Client: The site on this ASCH domain-containing protein mixes carboxylates, exposed backbone and nonpolar side chains. How can an antibody cover it while compensating for the water stripped from its polar groups?

The target sequence is: MNILTLSIKQKYFDEILAGKKTHEYREIRPTNAKKYITYLCGGKEYPADAELPEEGEAELKPIKYDAIKLLTGAYTGKRPYIIVEVKNAEAVILTDENGNDIVYEHQGEEYLAAQMDYTLGKILEKHID

The starting Fv is: VH: EVQLVESGGGLVQPGGSLRLSCAASGFSFYSYKMNWVRQAPGKGLEWVGQIVTYLSDYTTHYAESVKGRFTISRDDSKNSLYLQMNSLKTEDTAVYYCARGVVWFQPGIRYWGQGTTVTVSS VL: DIVMTQTPLSLSVTPGQPASISCKSSQSLLTKSGKNYLNWVLQKPGQSPQRLIYEASNRFSGVPDRFSGSGSGTDFTLKISRVEAEDVGVYYCMQTYGRLTFGQGTKLEIK

Computed backbone of the complex, before any changes:
Amino acid sequence: MNILTLSIKQKYFDEILAGKKTHEYREIRPTNAKKYITYLCGGKEYPADAELPEEGEAELKPIKYDAIKLLTGAYTGKRPYIIVEVKNAEAVILTDENGNDIVYEHQGEEYLAAQMDYTLGKILEKHID
Amino acid sequence: EVQLVESGGGLVQPGGSLRLSCAASGFSFYSYKMNWVRQAPGKGLEWVGQIVTYLSDYTTHYAESVKGRFTISRDDSKNSLYLQMNSLKTEDTAVYYCARGVVWFQPGIRYWGQGTTVTVSS
Amino acid sequence: DIVMTQTPLSLSVTPGQPASISCKSSQSLLTKSGKNYLNWVLQKPGQSPQRLIYEASNRFSGVPDRFSGSGSGTDFTLKISRVEAEDVGVYYCMQTYGRLTFGQGTKLEIK
């Protein structure tokens, strides 16, 4: 079972526990893309921080996780957490209110803003005591 | 192998309506802003409009020449982009292309469909 | 909207000779990071548009090195060092700084 570990604020943790929050969104940036996506280029997958082949187009591909481990609370002692099923994962290009692409600069290169949309399923484990 | 295939073109009288479709394959369609671009016979390329992604509420934008008459929509479950054209005029006669942007690069268009022809005449 | 103006609108070239196409924008296409949001596309007879150049000077994969783009801000140039028969078609500049707009096109013919 492939599990992604993330920290989450208590408010949203409680909403997932209550069944009120069925999607988890995470911003994709050049500095964190490696844990969310790979690039499919010329039939081969590359880590998001890899130097891509000069020829060909990169297709953005979500990394397959079966579940997300969500940690809340202070970093001291045992942090409360849940493990939640991932039913679907989508990576989506963002636009501003005028429909223009949002562009980030990182180390002299420009990147389109993107966001992960994880569709949450069953709570598989609870460790909240 | 990104593919974009337009369909639904044909002959229609002024004042009529027509709906174009664009079938997408070879990429995650839901991830991208999509565009319609047209080309009148013997004329240059003209941007028609765009539809953004579901996380930006599928907001649409149109060229002034078609605003109020054309509606862009998409169905991400069917990998399809649509252009509903109402109150058609002879100047809407054109080849219509759907087009997709890029990932990680500047805003732009990297992929174009083959086009579908719309003829508006009496 | 950003107006794109191409010159010339028509160009007749002997095979093996160079060609040059100018594109001017009504406002700067240069971003804060130093990128120019100017693309060149080619439409060959009976075909859909195909990509040539992005960011004013970068060739797309598969584009011959006889094609080169240059310029910055509001003034851009596409050059073909030696025109071949397969280069016939209409060349468009296209800006992606704002809402997508195109130049009028430059028809390249072989004489």

Consultant: Every structure and outcome we discuss is computed rather than measured. Binder residues carry HC or LC for the heavy or light chain, and unmarked residues are the target's. Numbering runs sequentially along each chain.

Client: What happens with HC p.Tyr30Ser in CDR-H1 and LC p.Tyr37Arg in CDR-L1?

Consultant: They bring a large predicted gain, and this mutant becomes the working design. The start has no reliable placement on the target. Now HC Ser30 hydrogen-bonds to Glu90, and LC Arg37 forms a salt bridge with Glu110. A small hydroxyl and a positive charge both suit carboxylates, but their contributions cannot be separated.

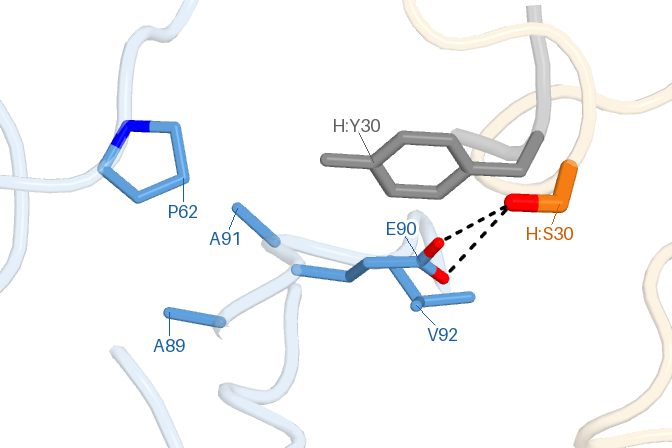
HC p.Tyr30Ser, with the old side chain gray, the new one orange, and target residues including Glu90 and Val92 blue. In every panel, a dashed line is a polar contact in that particular model; some don't hold up in repeat predictions, and the text doesn't count them.

Client: How about HC p.Leu55Tyr in CDR-H2 with HC p.Gln106Lys in CDR-H3?

Consultant: That mutant ranks far lower. In the working design, HC Leu55 rests against Tyr25, Val92 and Gln115, while HC Gln106 grazes Leu112. Tyrosine may be too bulky there, but the mutant's placement is too uncertain to show new contacts.

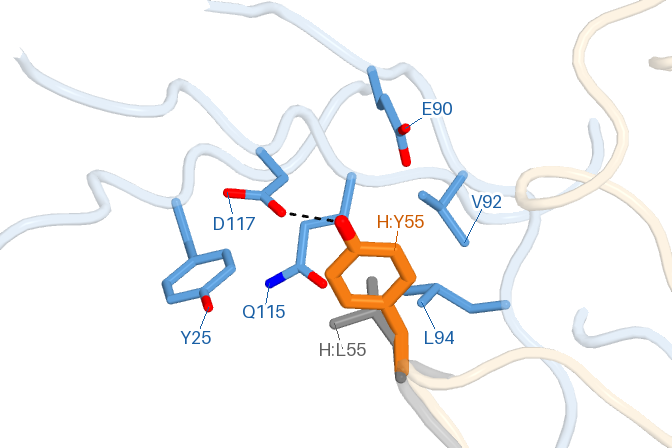
HC p.Leu55Tyr near target Tyr25, Val92 and Gln115.

Client: And HC p.Gly101Arg with HC p.Phe105Tyr, both in CDR-H3?

Consultant: The pair is predicted to destabilize the complex greatly, leaving no dependable arrangement. HC Gly101 has no consistent target contact, and HC Phe105 lies against Tyr39 and Tyr111. Replacing glycine could distort the loop, or the added hydroxyl could be costly to bury.

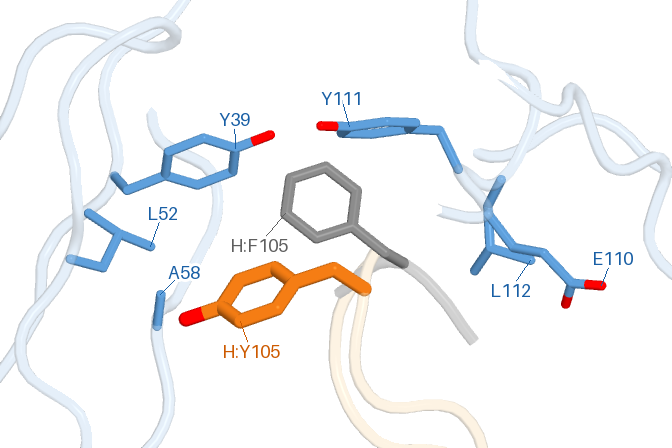
HC p.Phe105Tyr among target Tyr39, Leu52 and Tyr111.

Client: What of HC p.Val52Tyr in CDR-H2 and HC p.Arg110Gly in CDR-H3?

Consultant: The predicted loss is large. HC Val52 sits against Thr95, and HC Arg110 brushes Gly56 and Glu57. The mutant cannot be placed confidently, so crowding by the ring and loss of a useful charge are only possibilities.

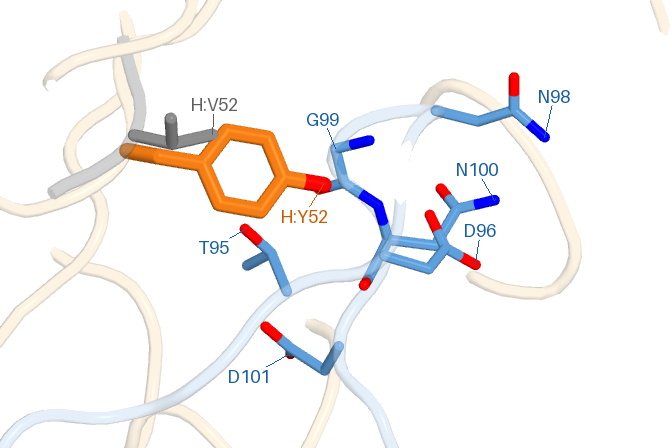
HC p.Val52Tyr, laid onto the earlier design's pose, near target Thr95 and Gly99.

Client: Suppose we make HC p.Arg110Lys and, in CDR-L1, LC p.Lys35Arg?

Consultant: This ranks far lower, so the working design stands. HC Arg110 has only those light contacts, and LC Lys35 lies along Glu110. Both substitutions preserve charge, yet no trustworthy pose remains. The contacts do not explain why.

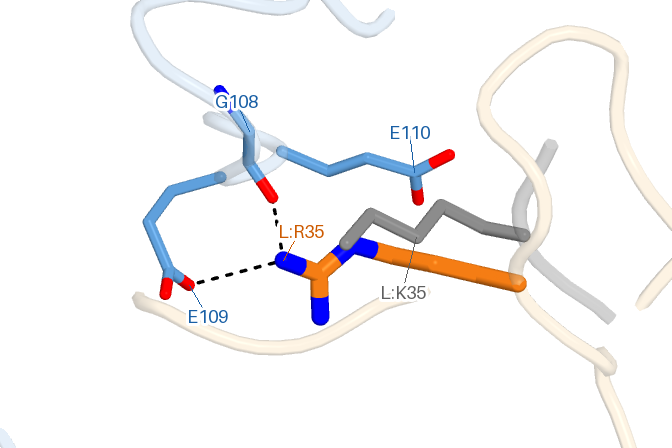
LC p.Lys35Arg beside target Gly108, Glu109 and Glu110.

Client: What about HC p.Arg100Tyr in CDR-H3 with LC p.Gly98Gln in CDR-L3?

Consultant: The mutant ranks higher, and both substitutions carry forward. HC Tyr100 gives up a salt bridge to Glu59 and finds no steady partner, while LC Gln98 just brushes Asn100, as the glycine does. Elsewhere, hydrogen bonds to Glu59 and Glu54 disappear, but HC Thr53 gains one to the Ile93 backbone and HC Leu55 meets Leu94. Closer seating of CDR-H2 may outweigh the losses.

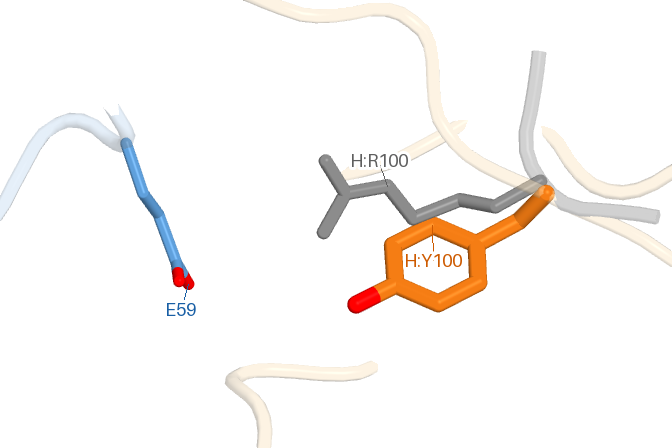
HC p.Arg100Tyr near target Glu59.

Client: And HC p.Val102Ser alone, in CDR-H3?

Consultant: It is predicted to stabilize the complex and joins the working design. Valine presses against Leu112, whereas serine only skims Ile93, Asp101 and Leu112. HC Trp104 now reaches Ile28, Arg29 and Pro30, although HC Tyr54 loses a hydrogen bond to Glu90. The smaller residue plausibly lets the nearby tryptophan settle further in.

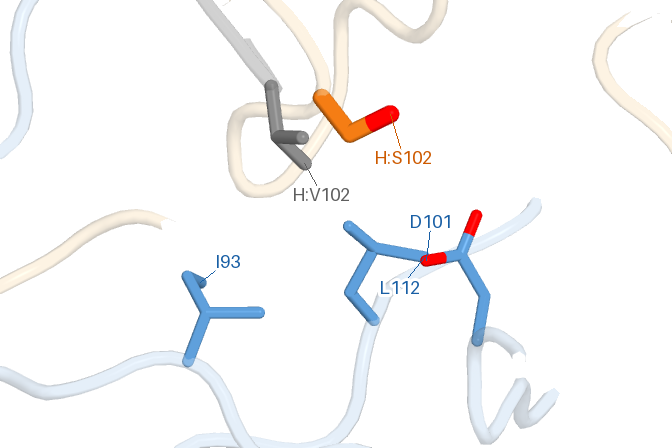
HC p.Val102Ser with target Ile93, Asp101 and Leu112.

Client: In that same loop, what do HC p.Tyr100Arg and HC p.Val103Asn do?

Consultant: They give a predicted gain, and both are kept. HC Arg100 turns the tyrosine's faint contact with Glu59 back into a salt bridge. HC Asn103 hydrogen-bonds to the Ala58 backbone through its amide, where valine merely grazes Leu112. LC Ser61 also gains packing and a backbone hydrogen bond with Glu57. Since mutants that remove and restore this arginine both rank higher, its own worth is unresolved.

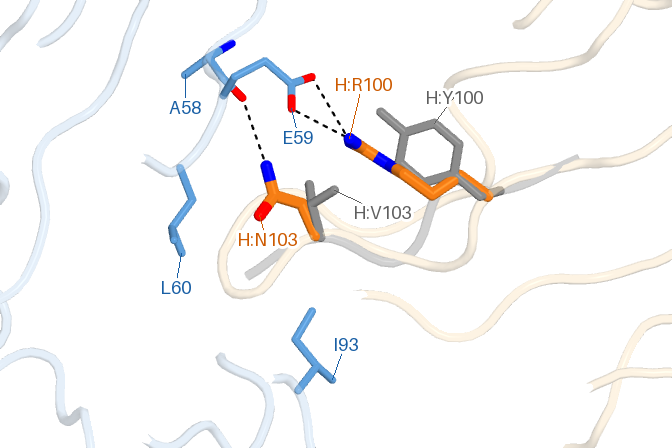
HC p.Val103Asn and HC p.Tyr100Arg near target Ala58 and Glu59.

Client: How does HC p.Lys33Leu in CDR-H1 fare with LC p.Ser33Val in CDR-L1?

Consultant: It ranks far lower. HC Lys33 pairs with Asp101 and hydrogen-bonds to the Gly99 backbone, while LC Ser33 contacts Glu105 and hydrogen-bonds to Glu110. Nonpolar side chains cannot make those bonds, which may be why the binder shifts. The leucine lands on Pro53, the valine has no steady partner, and other HC contacts with Ile93 and Gly99 vanish.

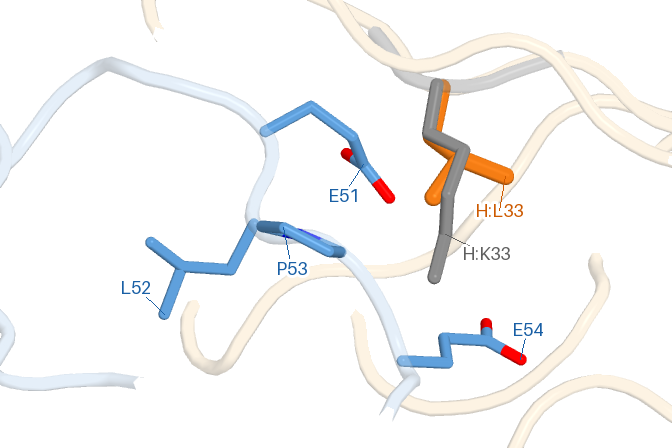
HC p.Lys33Leu, with the old binder laid onto the new pose, near target Leu52 and Pro53.

Client: What does LC p.Thr96His do in CDR-L3?

Consultant: The ranking is essentially unchanged, and the working design keeps threonine. Either side chain hardly reaches Asp101, suggesting a peripheral position. LC Ser61 loses its Glu57 contacts without evident cost.

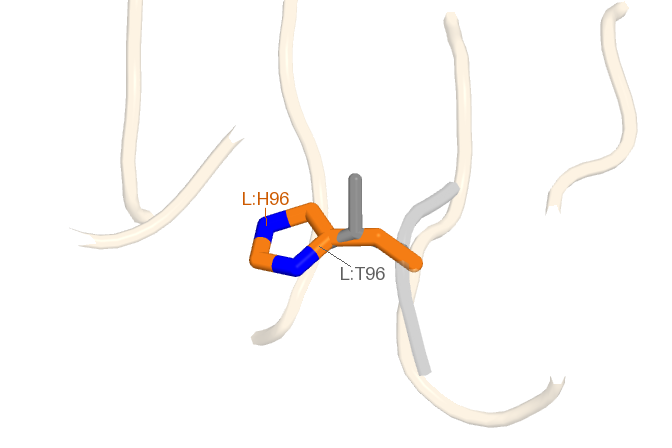
LC p.Thr96His, with no target residue close enough to be drawn.

Client: And HC p.Ser102Ala with HC p.Trp104Pro in CDR-H3?

Consultant: A large predicted loss follows. HC Trp104 nestles into a mostly nonpolar pocket that includes Ile28, Pro30, Ile37, Tyr39, Leu60 and Tyr111, and hydrogen-bonds to the Leu112 backbone through both side chain and backbone. Proline, which has no NH to donate, contacts just Tyr39, Leu60 and Ile93. HC Thr53 loses its bond to Ile93, though LC Arg99 gains one to the Asn98 backbone. HC Ala102 keeps serine's light contacts, so proline is the likelier cause, but it is not isolated.

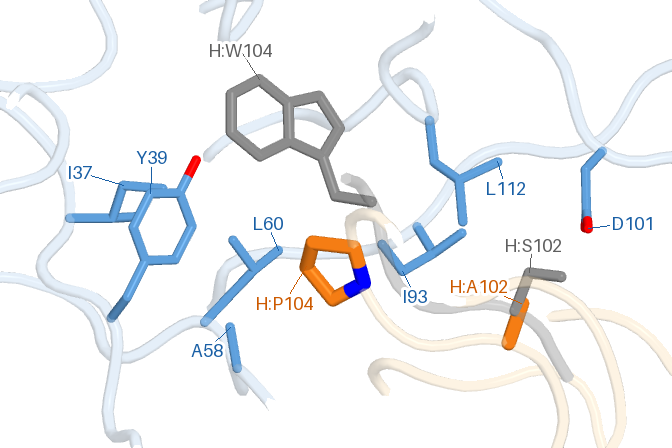
HC p.Trp104Pro and HC p.Ser102Ala among target Tyr39, Leu60, Ile93 and Leu112.

Client: How about HC p.Tyr111His, also in CDR-H3?

Consultant: It ranks about level and is not adopted. The tyrosine's hydrogen bond to Glu59 gives way to one from histidine to Glu57, and LC Ser61 lets go of Glu57. One carboxylate partner seems roughly as useful as the other.

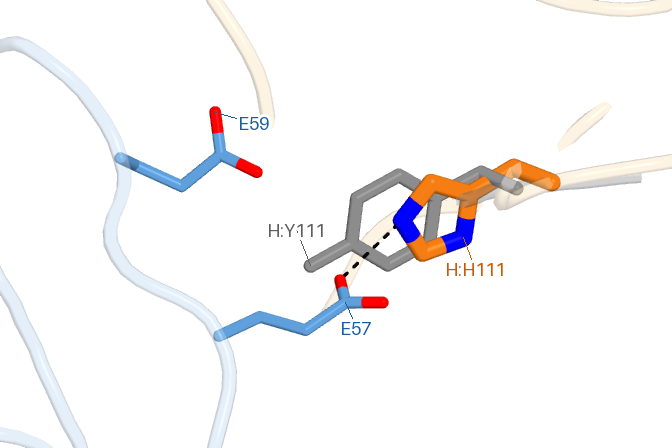
HC p.Tyr111His near target Glu57 and Glu59.

Client: What happens in that loop with HC p.Trp104Leu and HC p.Phe105Pro?

Consultant: Together they are predicted to destabilize the complex severely. Leucine retains Tyr39, Leu60, Tyr111 and Leu112, but loses the rest of the pocket and the hydrogen bonds. HC Phe105 fits against Tyr39, Leu52, Ala58 and Tyr111, whereas proline only skims Glu110 and Leu112. New contacts from HC Asn103 and LC Arg99 apparently cannot make up for the missing aromatic rings.

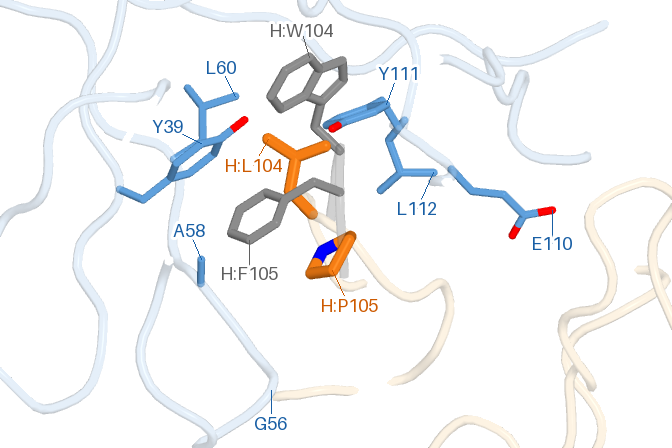
HC p.Trp104Leu and HC p.Phe105Pro with target Tyr39, Leu60, Tyr111 and Leu112.

Client: And HC p.Tyr54Arg in CDR-H2 with LC p.Arg37Lys in CDR-L1?

Consultant: That mutant ranks far lower. HC Tyr54 lies against Val92 and hydrogen-bonds to Asp117; arginine forms a salt bridge with Asp117 but loses the packing. LC Arg37 bridges Asp101 and Glu110, while lysine holds only Glu110. HC Trp104 also slips off Ile28. The flat ring and the broad guanidinium may each supply something that charge alone does not.

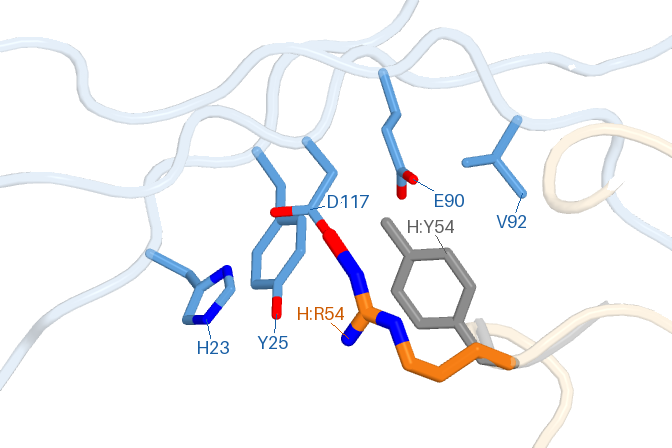
HC p.Tyr54Arg near target Tyr25, Val92 and Asp117.

Client: Which design ranks highest overall?

Consultant: The one carrying HC p.Tyr30Ser, HC p.Val102Ser, HC p.Val103Asn, LC p.Tyr37Arg and LC p.Gly98Gln. It ranks far above the start, and its interface is confidently predicted.

Its sequence is: VH: EVQLVESGGGLVQPGGSLRLSCAASGFSFSSYKMNWVRQAPGKGLEWVGQIVTYLSDYTTHYAESVKGRFTISRDDSKNSLYLQMNSLKTEDTAVYYCARGSNWFQPGIRYWGQGTTVTVSS VL: DIVMTQTPLSLSVTPGQPASISCKSSQSLLTKSGKNRLNWVLQKPGQSPQRLIYEASNRFSGVPDRFSGSGSGTDFTLKISRVEAEDVGVYYCMQTYQRLTFGQGTKLEIK

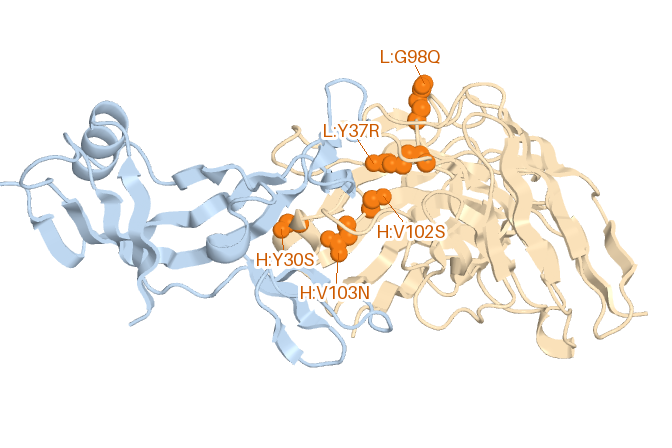
The whole final complex, with the target pale blue, the binder pale orange, and side chains that differ from the start as orange spheres.

Client: So what does this target want from a binder?

Consultant: The predictions favor aromatic rings at HC Trp104 and HC Phe105 to cover the nonpolar patch around Tyr39, with a small residue such as HC Ser102 nearby and an amide at HC Asn103 to meet the backbone. In CDR-H2, they favor aliphatic HC Val52 and HC Leu55, plus the HC Tyr54 ring, along the stretch from Val92 to Thr95.

The surrounding carboxylates are best matched by positive charges and hydroxyls: HC Lys33 at Asp101, LC Arg37 between Asp101 and Glu110, HC Ser30 at Glu90, and LC Ser33 at Glu110.

The predictions disfavor shrinking the CDR-H3 aromatic pair, enlarging the CDR-H2 aliphatic residues, replacing carboxylate partners with nonpolar side chains, and treating lysine and arginine as interchangeable. Those cautions come from paired substitutions, so the blame at any single position remains an inference.